Designing a nanobody against a probable chorismate pyruvate-lyase

Our target is a probable chorismate pyruvate-lyase from Betaproteobacteria: MKLKLHLHRPDRRAYSMDGGGWLPMLPLDLRPGVSSDFLRSKIMSAWLRESGSLTARLQRYGTTRVMRVRQTRAVPNRDERWFLGVNKSRQANQSLMIREVVLTVDGVPWVFAHTLANAPAMRLLRRAGRNALAVVLFTDPQVSAGPLQYHRVDVRHPLYRAAQTWCDDTTDGKPTGKPLALMARRALFTRGAARLLVTEVFLPLVATSAPHPRA

Our starting nanobody, numbered sequentially along the chain: QVQLQESGGGLVQAGGSLRLSCAASGRTDSLKLEGWFRQAPGKEREFVTAIFVVTGYTNYADSVKGRFTISRDNAKNTAYLQMNSLKPEDTAVYYCAGSKKWGRLWTVVPDYWGQGTQVTVSS

Predicted structure:
């Protein structure tokens, strides 16, 4: 059997003009049963593979709240336009709605979420309001969730730059305290013509959580 | 570096109210949370309450829940502790504390401490 190692190494091309670098598989060091013996890798892998409501999983660890960071229009990259069905030439310069939130557990940031929504999906965003988008996406039987994709993002990636503001400030006496990279995942959610590309960046404290919270 | 300065301590009768303030100065943009600890004579310093600067999430020790309220004016970089229904058991030196790290203040060693202000509740 042939192992494709270059699919699992850090890849400078992973952030490209067309949004490449998203893979249907976790990096090798995060897969279950591979030689990573650090508890952090097992914890991170479990979070990344959560196929249900991430918000519901967070609630097992404490009071979970959604803090809205920004909601605005932006032009998505080529890869994101393809997933949202706006990749035709007439739509190439159209803006989409971005909704960015931080999911907190007991006031602490655990997940930075970046959602792109096409025009039909605006109704779903409005229904969520200030609540977790998962409330709408996982309770509507007409919503379909696509498969997860994964990306290890570093300082060159816009998601890393947006998410790092929610990491610890460790510059007091230390050269750096920010992680070299963060793990991200995404899935396309659809309801008729409505499409939402939900991207979640996992913040460093997630990797130090217990597999199950203790009372 | 952040400096914390408390004010508002004093003597009050049981059942009374008192409001403490904690003004933060210096590199306050690094401050993730602020809170209050207290130390009664002969006892160890104990957690009272905390607030996260950005998220506004609050937590209270069981002994003060329902009687004490923490709030923050982010424009003034000042935290307030409103203490109502005070009991003689609340008599202590109250210390403002702060952290530059995300984490629960009740389990995180604070990075910054104020000088303390005395609160005395007479019976």
């Amino acid at each position: 059997m042939k192992l494709k190692l270059h699919l699992h190494r850090p890849d400078r091309r992973a952030y490209s003009m067309d949004g490449g670098g998203w893979l249907p598989m976790l990096p090798l060091d995060l897969r279950p049963g591979v030689s990573s013996d650090f508890l952090r890798s097992k914890i991170m892998s479990a979070w990344l593979r959560e196929s249900g409501s991430l918000t519901a999983r967070l609630q097992r660890y404490g009071t979970t709240r959604v803090m809205r960071v920004r909601q605005t229009r932006a032009v998505p990259n080529r890869d994101e336009r393809w997933f949202l069905g706006v990749n035709k030439s007439r739509q190439a310069n159209q803006s989409l709605m971005i909704r960015e939130v931080v999911l907190t557990v007991d006031g602490v940031p655990w997940v930075f979420a970046h959602t792109l929504a096409n025009a039909p999906a605006m109704r779903l965003l409005r229904r969520a309001g200030r609540n977790a988008l998962a409330v709408v996406l996982f309770t509507d039987p007409q919503v379909s969730a696509g498969p997860l994709q994964y990306h290890r993002v570093d300082v060159r990636h816009p998601l890393y730059r947006a998410a790092q503001t929610w990491c610890d400030d460790t510059t007091d006496g230390k050269p750096t305290g920010k992680p070299l990279a963060l793990m991200a995942r995404r899935a396309l959610f659809t309801r008729g013509a409505a499409r939402l590309l939900v991207t979640e960046v996992f913040l460093p404290l997630v990797a130090t959580s217990a597999p199950h919270p203790r009372a | 570096q952040v400096q914390l300065q408390e004010s508002g301590g004093g003597l009050v009768q049981a059942g009374g109210s008192l409001r403490l303030s904690c003004a933060a100065s210096g590199r306050t943009d690094s401050l993730k949370l602020e809170g209050w600890f207290r130390q009664a004579p002969g006892k160890e310093r104990e957690f009272v309450t905390a607030i996260f600067v950005v998220t506004g999430y609050t937590n209270y020790a069981d002994s003060v829940k329902g009687r004490f309220t923490i709030s923050r004016d982010n424009a003034k970089n000042t935290a307030y502790l409103q203490m109502n229904s005070l009991k003689p058991e609340d008599t202590a030196v109250y210390y403002c504390a702060g952290s530059k790290k995300w984490g629960r203040l009740w389990t995180v060693v604070p990075d910054y401490w104020g000088q303390g202000t005395q609160v005395t509740v007479s019976s």

Every structure and binding effect here is inferred by computation, and none is measured.

We begin with K100S, in the binder's CDR3. Given this change, predicted binding rises. K100 forms a salt bridge with the target's D172, whereas the serine only grazes the target's D168. Losing a salt bridge does not explain a gain, though it suggests this one is dispensable. The design becomes our reference, the best so far, on which we build.

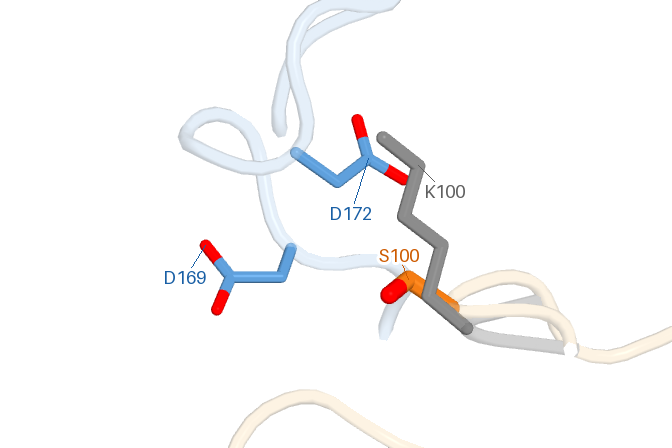
K100S near target D169 and D172, with the old side chain gray, the new one orange and target residues blue. The close-ups each come from a single predicted structure, whose polar contacts are dashed; the text follows the consensus of the predictions, so the two can differ.

Next come K32Y in CDR1 and G103S in CDR3. This variant is predicted to bind far less strongly than the reference. K32 lightly touches the target's C167 and D169, and G103 its V108 and L205, but the variant cannot be placed reliably. Removing a positive charge near an aspartate could be costly, as could putting a hydroxyl beside hydrophobic residues. We keep neither.

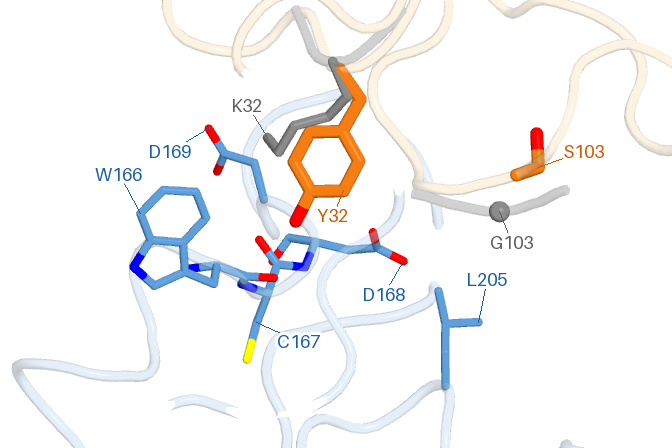
K32Y and G103S laid onto the earlier pose, with target W166 through D169 and L205.

Now take F52V in CDR2, with G103V and W106K in CDR3. Per the model, binding moves upward. V52 rests against the target's G107 and V108 as the phenylalanine did, and V103 remains at the fringe of V108 and L205. The binder's W106 has no lasting contact, but lysine there forms a salt bridge with the target's D106. The pose shifts, and the binder's Y57 gains a hydrogen bond to target T63. The charge pair is an appealing explanation, but the credit belongs to the set, and all three enter the reference.

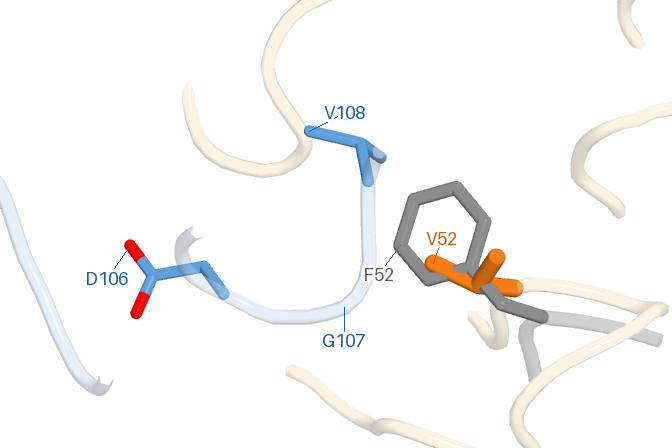
F52V beside target D106, G107 and V108.

With S30W in CDR1 and R104L in CDR3, predicted binding drops. S30 just reaches the target's T170, while the tryptophan lies against D169, T170 and P175. The binder's R104, which has moved from its original salt bridge with target D106, packs against W110; leucine only skims W110 and L205. The pose shifts, and the binder's V52 loses target V108. The added surface may not repay that lost packing, and the reference stands.

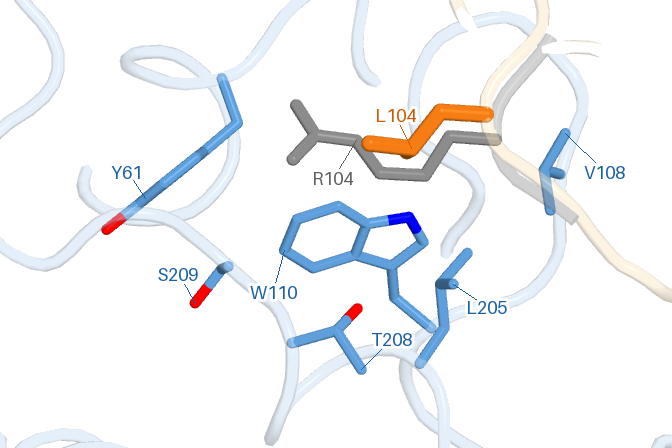
R104L among target Y61, V108, W110 and L205.

Consider V54F alone, in CDR2. The variant is expected to bind less strongly than the reference. V54 has no stable contact at this stage, and phenylalanine reaches the target's M67 and W166. That looks like a good hydrophobic match, so the contacts do not explain the loss. We retain valine.

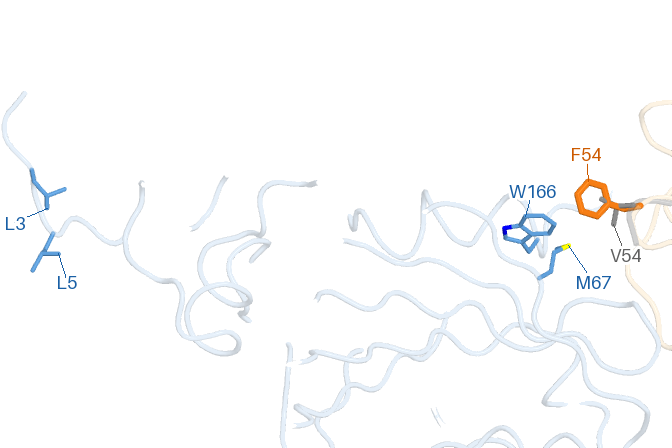
V54F with target L3, L5, M67 and W166.

Then we have S30V in CDR1 and T55V in CDR2. Modelled binding moves sharply downward. S30 is marginal to the interface, but T55 sits against the target's G107 and hydrogen-bonds to its backbone. The variant has no dependable pose. Valine has nearly the shape of threonine without the hydroxyl, so the missing bond is a plausible cause, although S30V may contribute. Both are set aside.

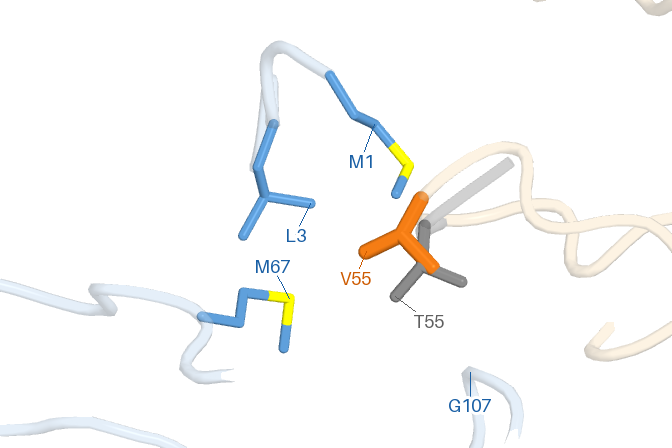
T55V laid onto the earlier pose, near target M67 and G107.

Back in CDR2, V52A is tested by itself. Predicted binding falls steeply. Valine covers the target's G107 and V108, whereas alanine hardly reaches G107, and the binder's W102 also loses its packing on target W166. We can infer that position 52 needs enough hydrophobic bulk to reach V108, and that trimming it unsettles CDR3 too. V52 stays.

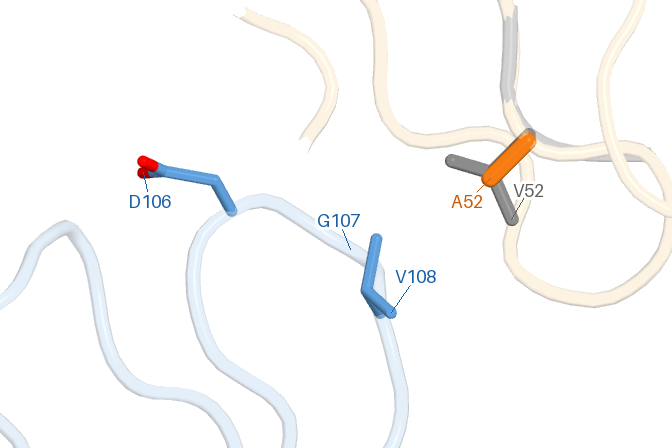
V52A beside target D106, G107 and V108.

The next design combines T55I and Y57K in CDR2 with W102N in CDR3. It is predicted to bind much more weakly than the reference. Besides T55 and its backbone bond, we give up Y57, which lies over the target's T63, D106 and G107 and hydrogen-bonds to the first two. We also give up W102, which spans the target's V108, P109, W166 and C167. No convincing pose emerges. With a hydroxyl and two aromatic side chains gone together, we cannot apportion blame, and nothing carries forward.

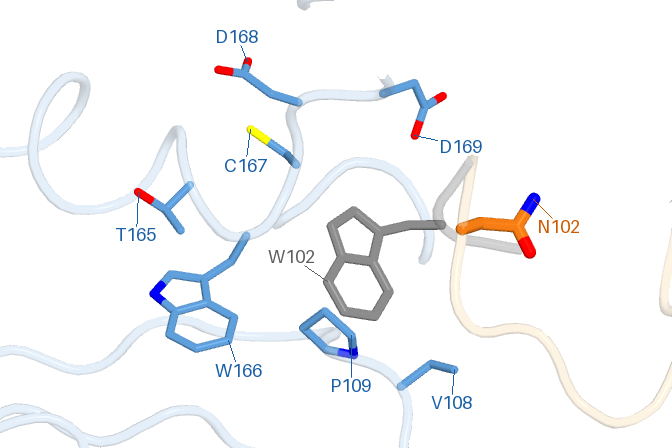
W102N laid onto the earlier pose, among target V108, P109, W166 and C167.

What about K32E, in CDR1? Per the model, binding moves a long way down. In the reference, K32 hydrogen-bonds to the target's T170; with glutamate, the binder cannot be positioned with confidence. This stretch of the target carries D168, D169 and D172, so charge repulsion is a reasonable inference. A preference for positive charge would also fit the earlier design containing K32Y. We keep lysine.

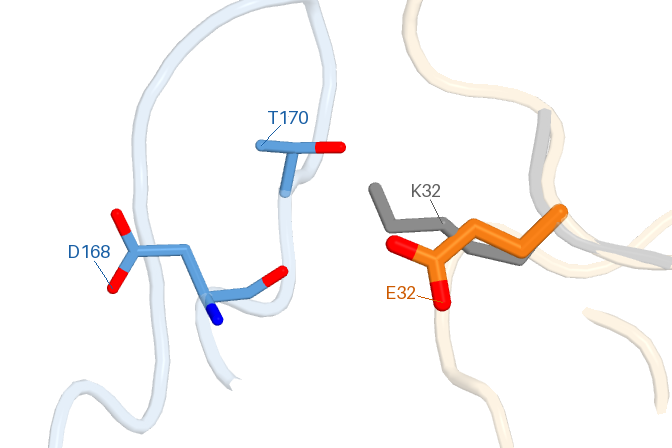
K32E laid onto the earlier pose, near target D168 and T170.

We turn to V52P and Y57F in CDR2, with R104P in CDR3. Predicted binding drops substantially. P52 keeps the target's G107 but loses V108. F57, lacking the hydroxyl, gives up the hydrogen bonds to target T63 and D106 and settles against R65, V66, M67, T104 and G107 as the pose shifts. P104 loses target W110 and only brushes L205. The prolines may also constrain their loops unfavorably. The reference is unchanged.

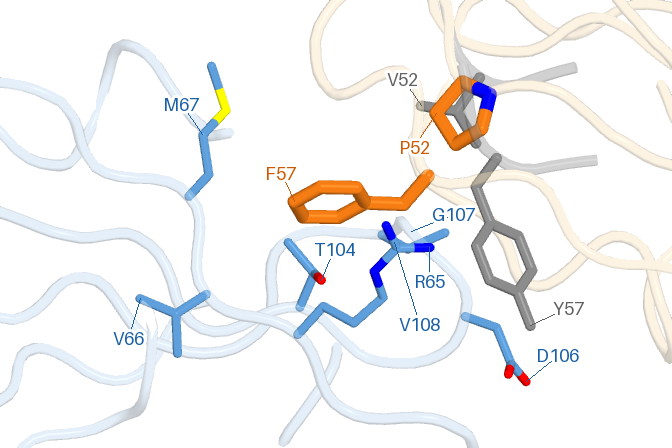
Y57F and V52P, with target R65, V66, M67, T104 and D106 through V108.

Now we try R27K in CDR1 and L105I in CDR3. The variant is computed to bind more strongly than the reference. R27 grazes the target's D172 and G173, while K27 has no persistent contact. Leucine and isoleucine at 105 both just touch target D106. These contacts explain little, but elsewhere the binder's K32 gains a salt bridge with target D169, K101 moves from D169 to D168, and W102 regains a backbone hydrogen bond to D168. Some bonds are lost, including that of Y57 to target T63. The benefit may be an indirect reseating of the loops. Both changes join the reference.

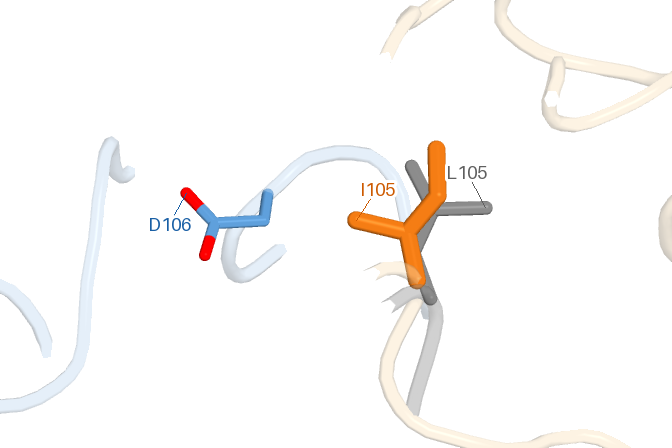
L105I beside target D106.

With S30A in CDR1, plus V52E and T55S in CDR2, modelled binding moves far downward. S30 barely meets the target's D169, while V52 and T55 both rest on G107, and the variant yields no trustworthy pose. Serine preserves a hydroxyl at 55, but glutamate brings a charge against hydrophobic target V108 and near acidic D106. That makes V52E a suspect, though it is not isolated. We discard the set.

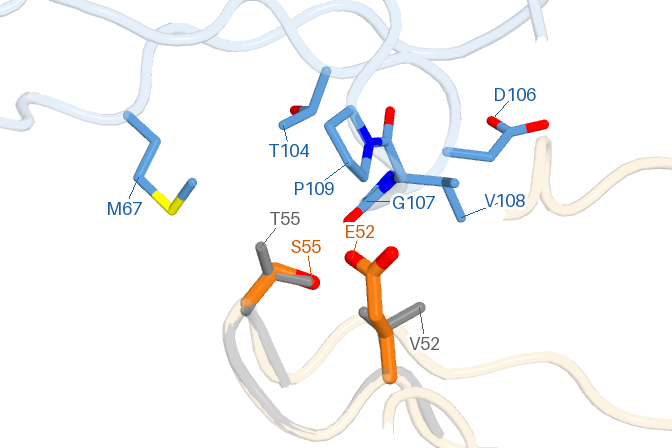
T55S and V52E laid onto the earlier pose, near target M67 and D106 through P109.

Here are Y57W in CDR2 and W102Y in CDR3. Given this pair, predicted binding declines heavily. W57 keeps the tyrosine's packing partners, adds the target's R65, and now hydrogen-bonds to the backbone of D106. Y102 retains target V108 and P109, but loses W166 and C167, including the hydrogen bond to the W166 backbone. The salt bridge from binder K106 to target D106 also disappears. Being aromatic is apparently not enough at one or both positions, so we keep the originals.

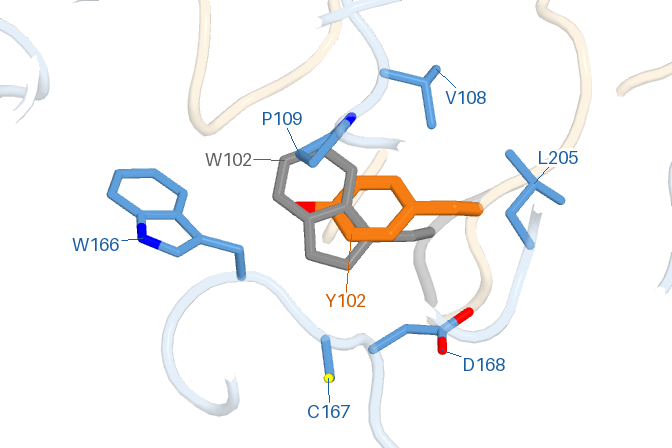
W102Y among target V108, P109, W166, C167 and D168.

Take L33V, in CDR1, and V53I, in CDR2. This variant is expected to bind less strongly than the reference. Neither position holds a steady contact with the target, before or after, so the interface offers no explanation. An effect on loop shape is possible. Neither change is adopted.

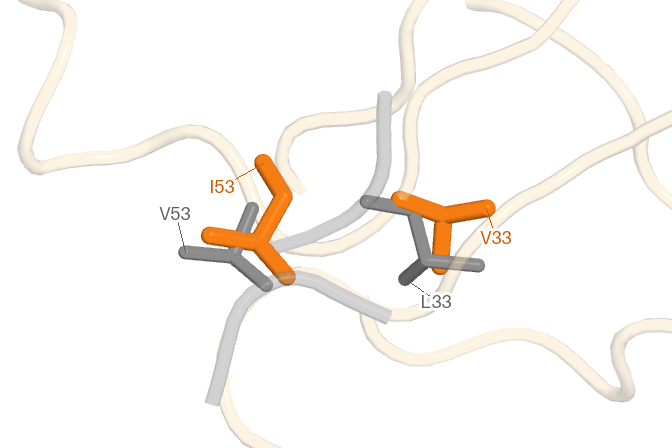
L33V and V53I, with no target residue close enough to draw.

Then come Y57G in CDR2, and K101R and I105P in CDR3. Per the model, binding moves downward. Glycine forfeits the tyrosine's packing and its hydrogen bond to target D106, leaving a faint touch on G107. R101 lies against the target's D168 as lysine did, and P105 picks up V108. The salt bridge from binder K106 is lost again. The new packing may not make up for the weakened hold on target D106, and the reference stands.

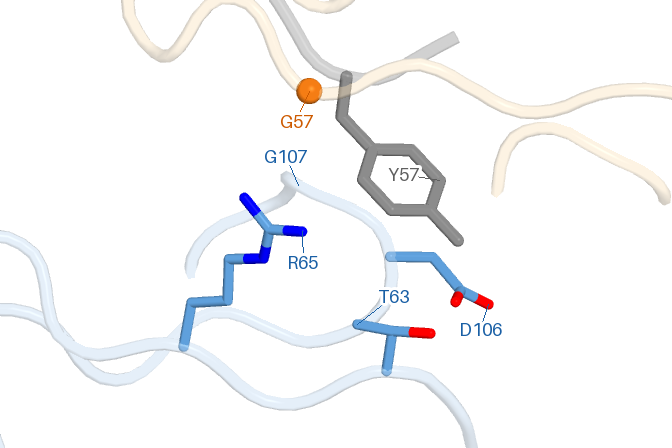
Y57G with target T63, R65, D106 and G107.

Our best design therefore carries R27K, F52V, K100S, G103V, L105I and W106K. It is predicted to bind far more strongly than the start, with a confidently modelled interface.

Its sequence is: QVQLQESGGGLVQAGGSLRLSCAASGKTDSLKLEGWFRQAPGKEREFVTAIVVVTGYTNYADSVKGRFTISRDNAKNTAYLQMNSLKPEDTAVYYCAGSSKWVRIKTVVPDYWGQGTQVTVSS

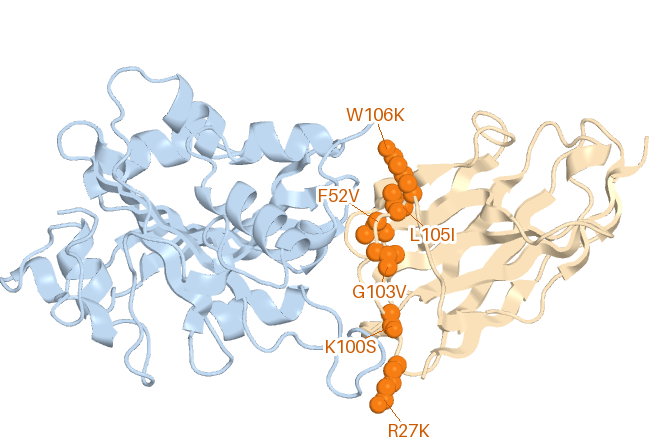
The final complex, with the target pale blue, the binder pale orange and side chains that differ from the start as orange spheres.

So what does this target want? The predictions favor a binder that holds two stretches together, the loop and strand from D106 to W110 and the helix end and loop from W166 to D169. Tryptophan at binder position 102 bridges them, combining broad packing with hydrogen bonds. In CDR2, they favor a hydrophobic side chain at 52 that reaches target V108, threonine at 55 for the G107 backbone, and tyrosine at 57 for D106. Around these, lysines at binder positions 32 and 106 pair with target D169 and D106, while K101 rests on D168 and R104 on W110.

The clearest things to avoid, each tested alone, are a negative charge at binder position 32, shrinking 52 to alanine and enlarging 54 to phenylalanine. Replacing the binder's T55, Y57, W102 or R104 also accompanies weaker predicted binding every time, though always alongside other changes.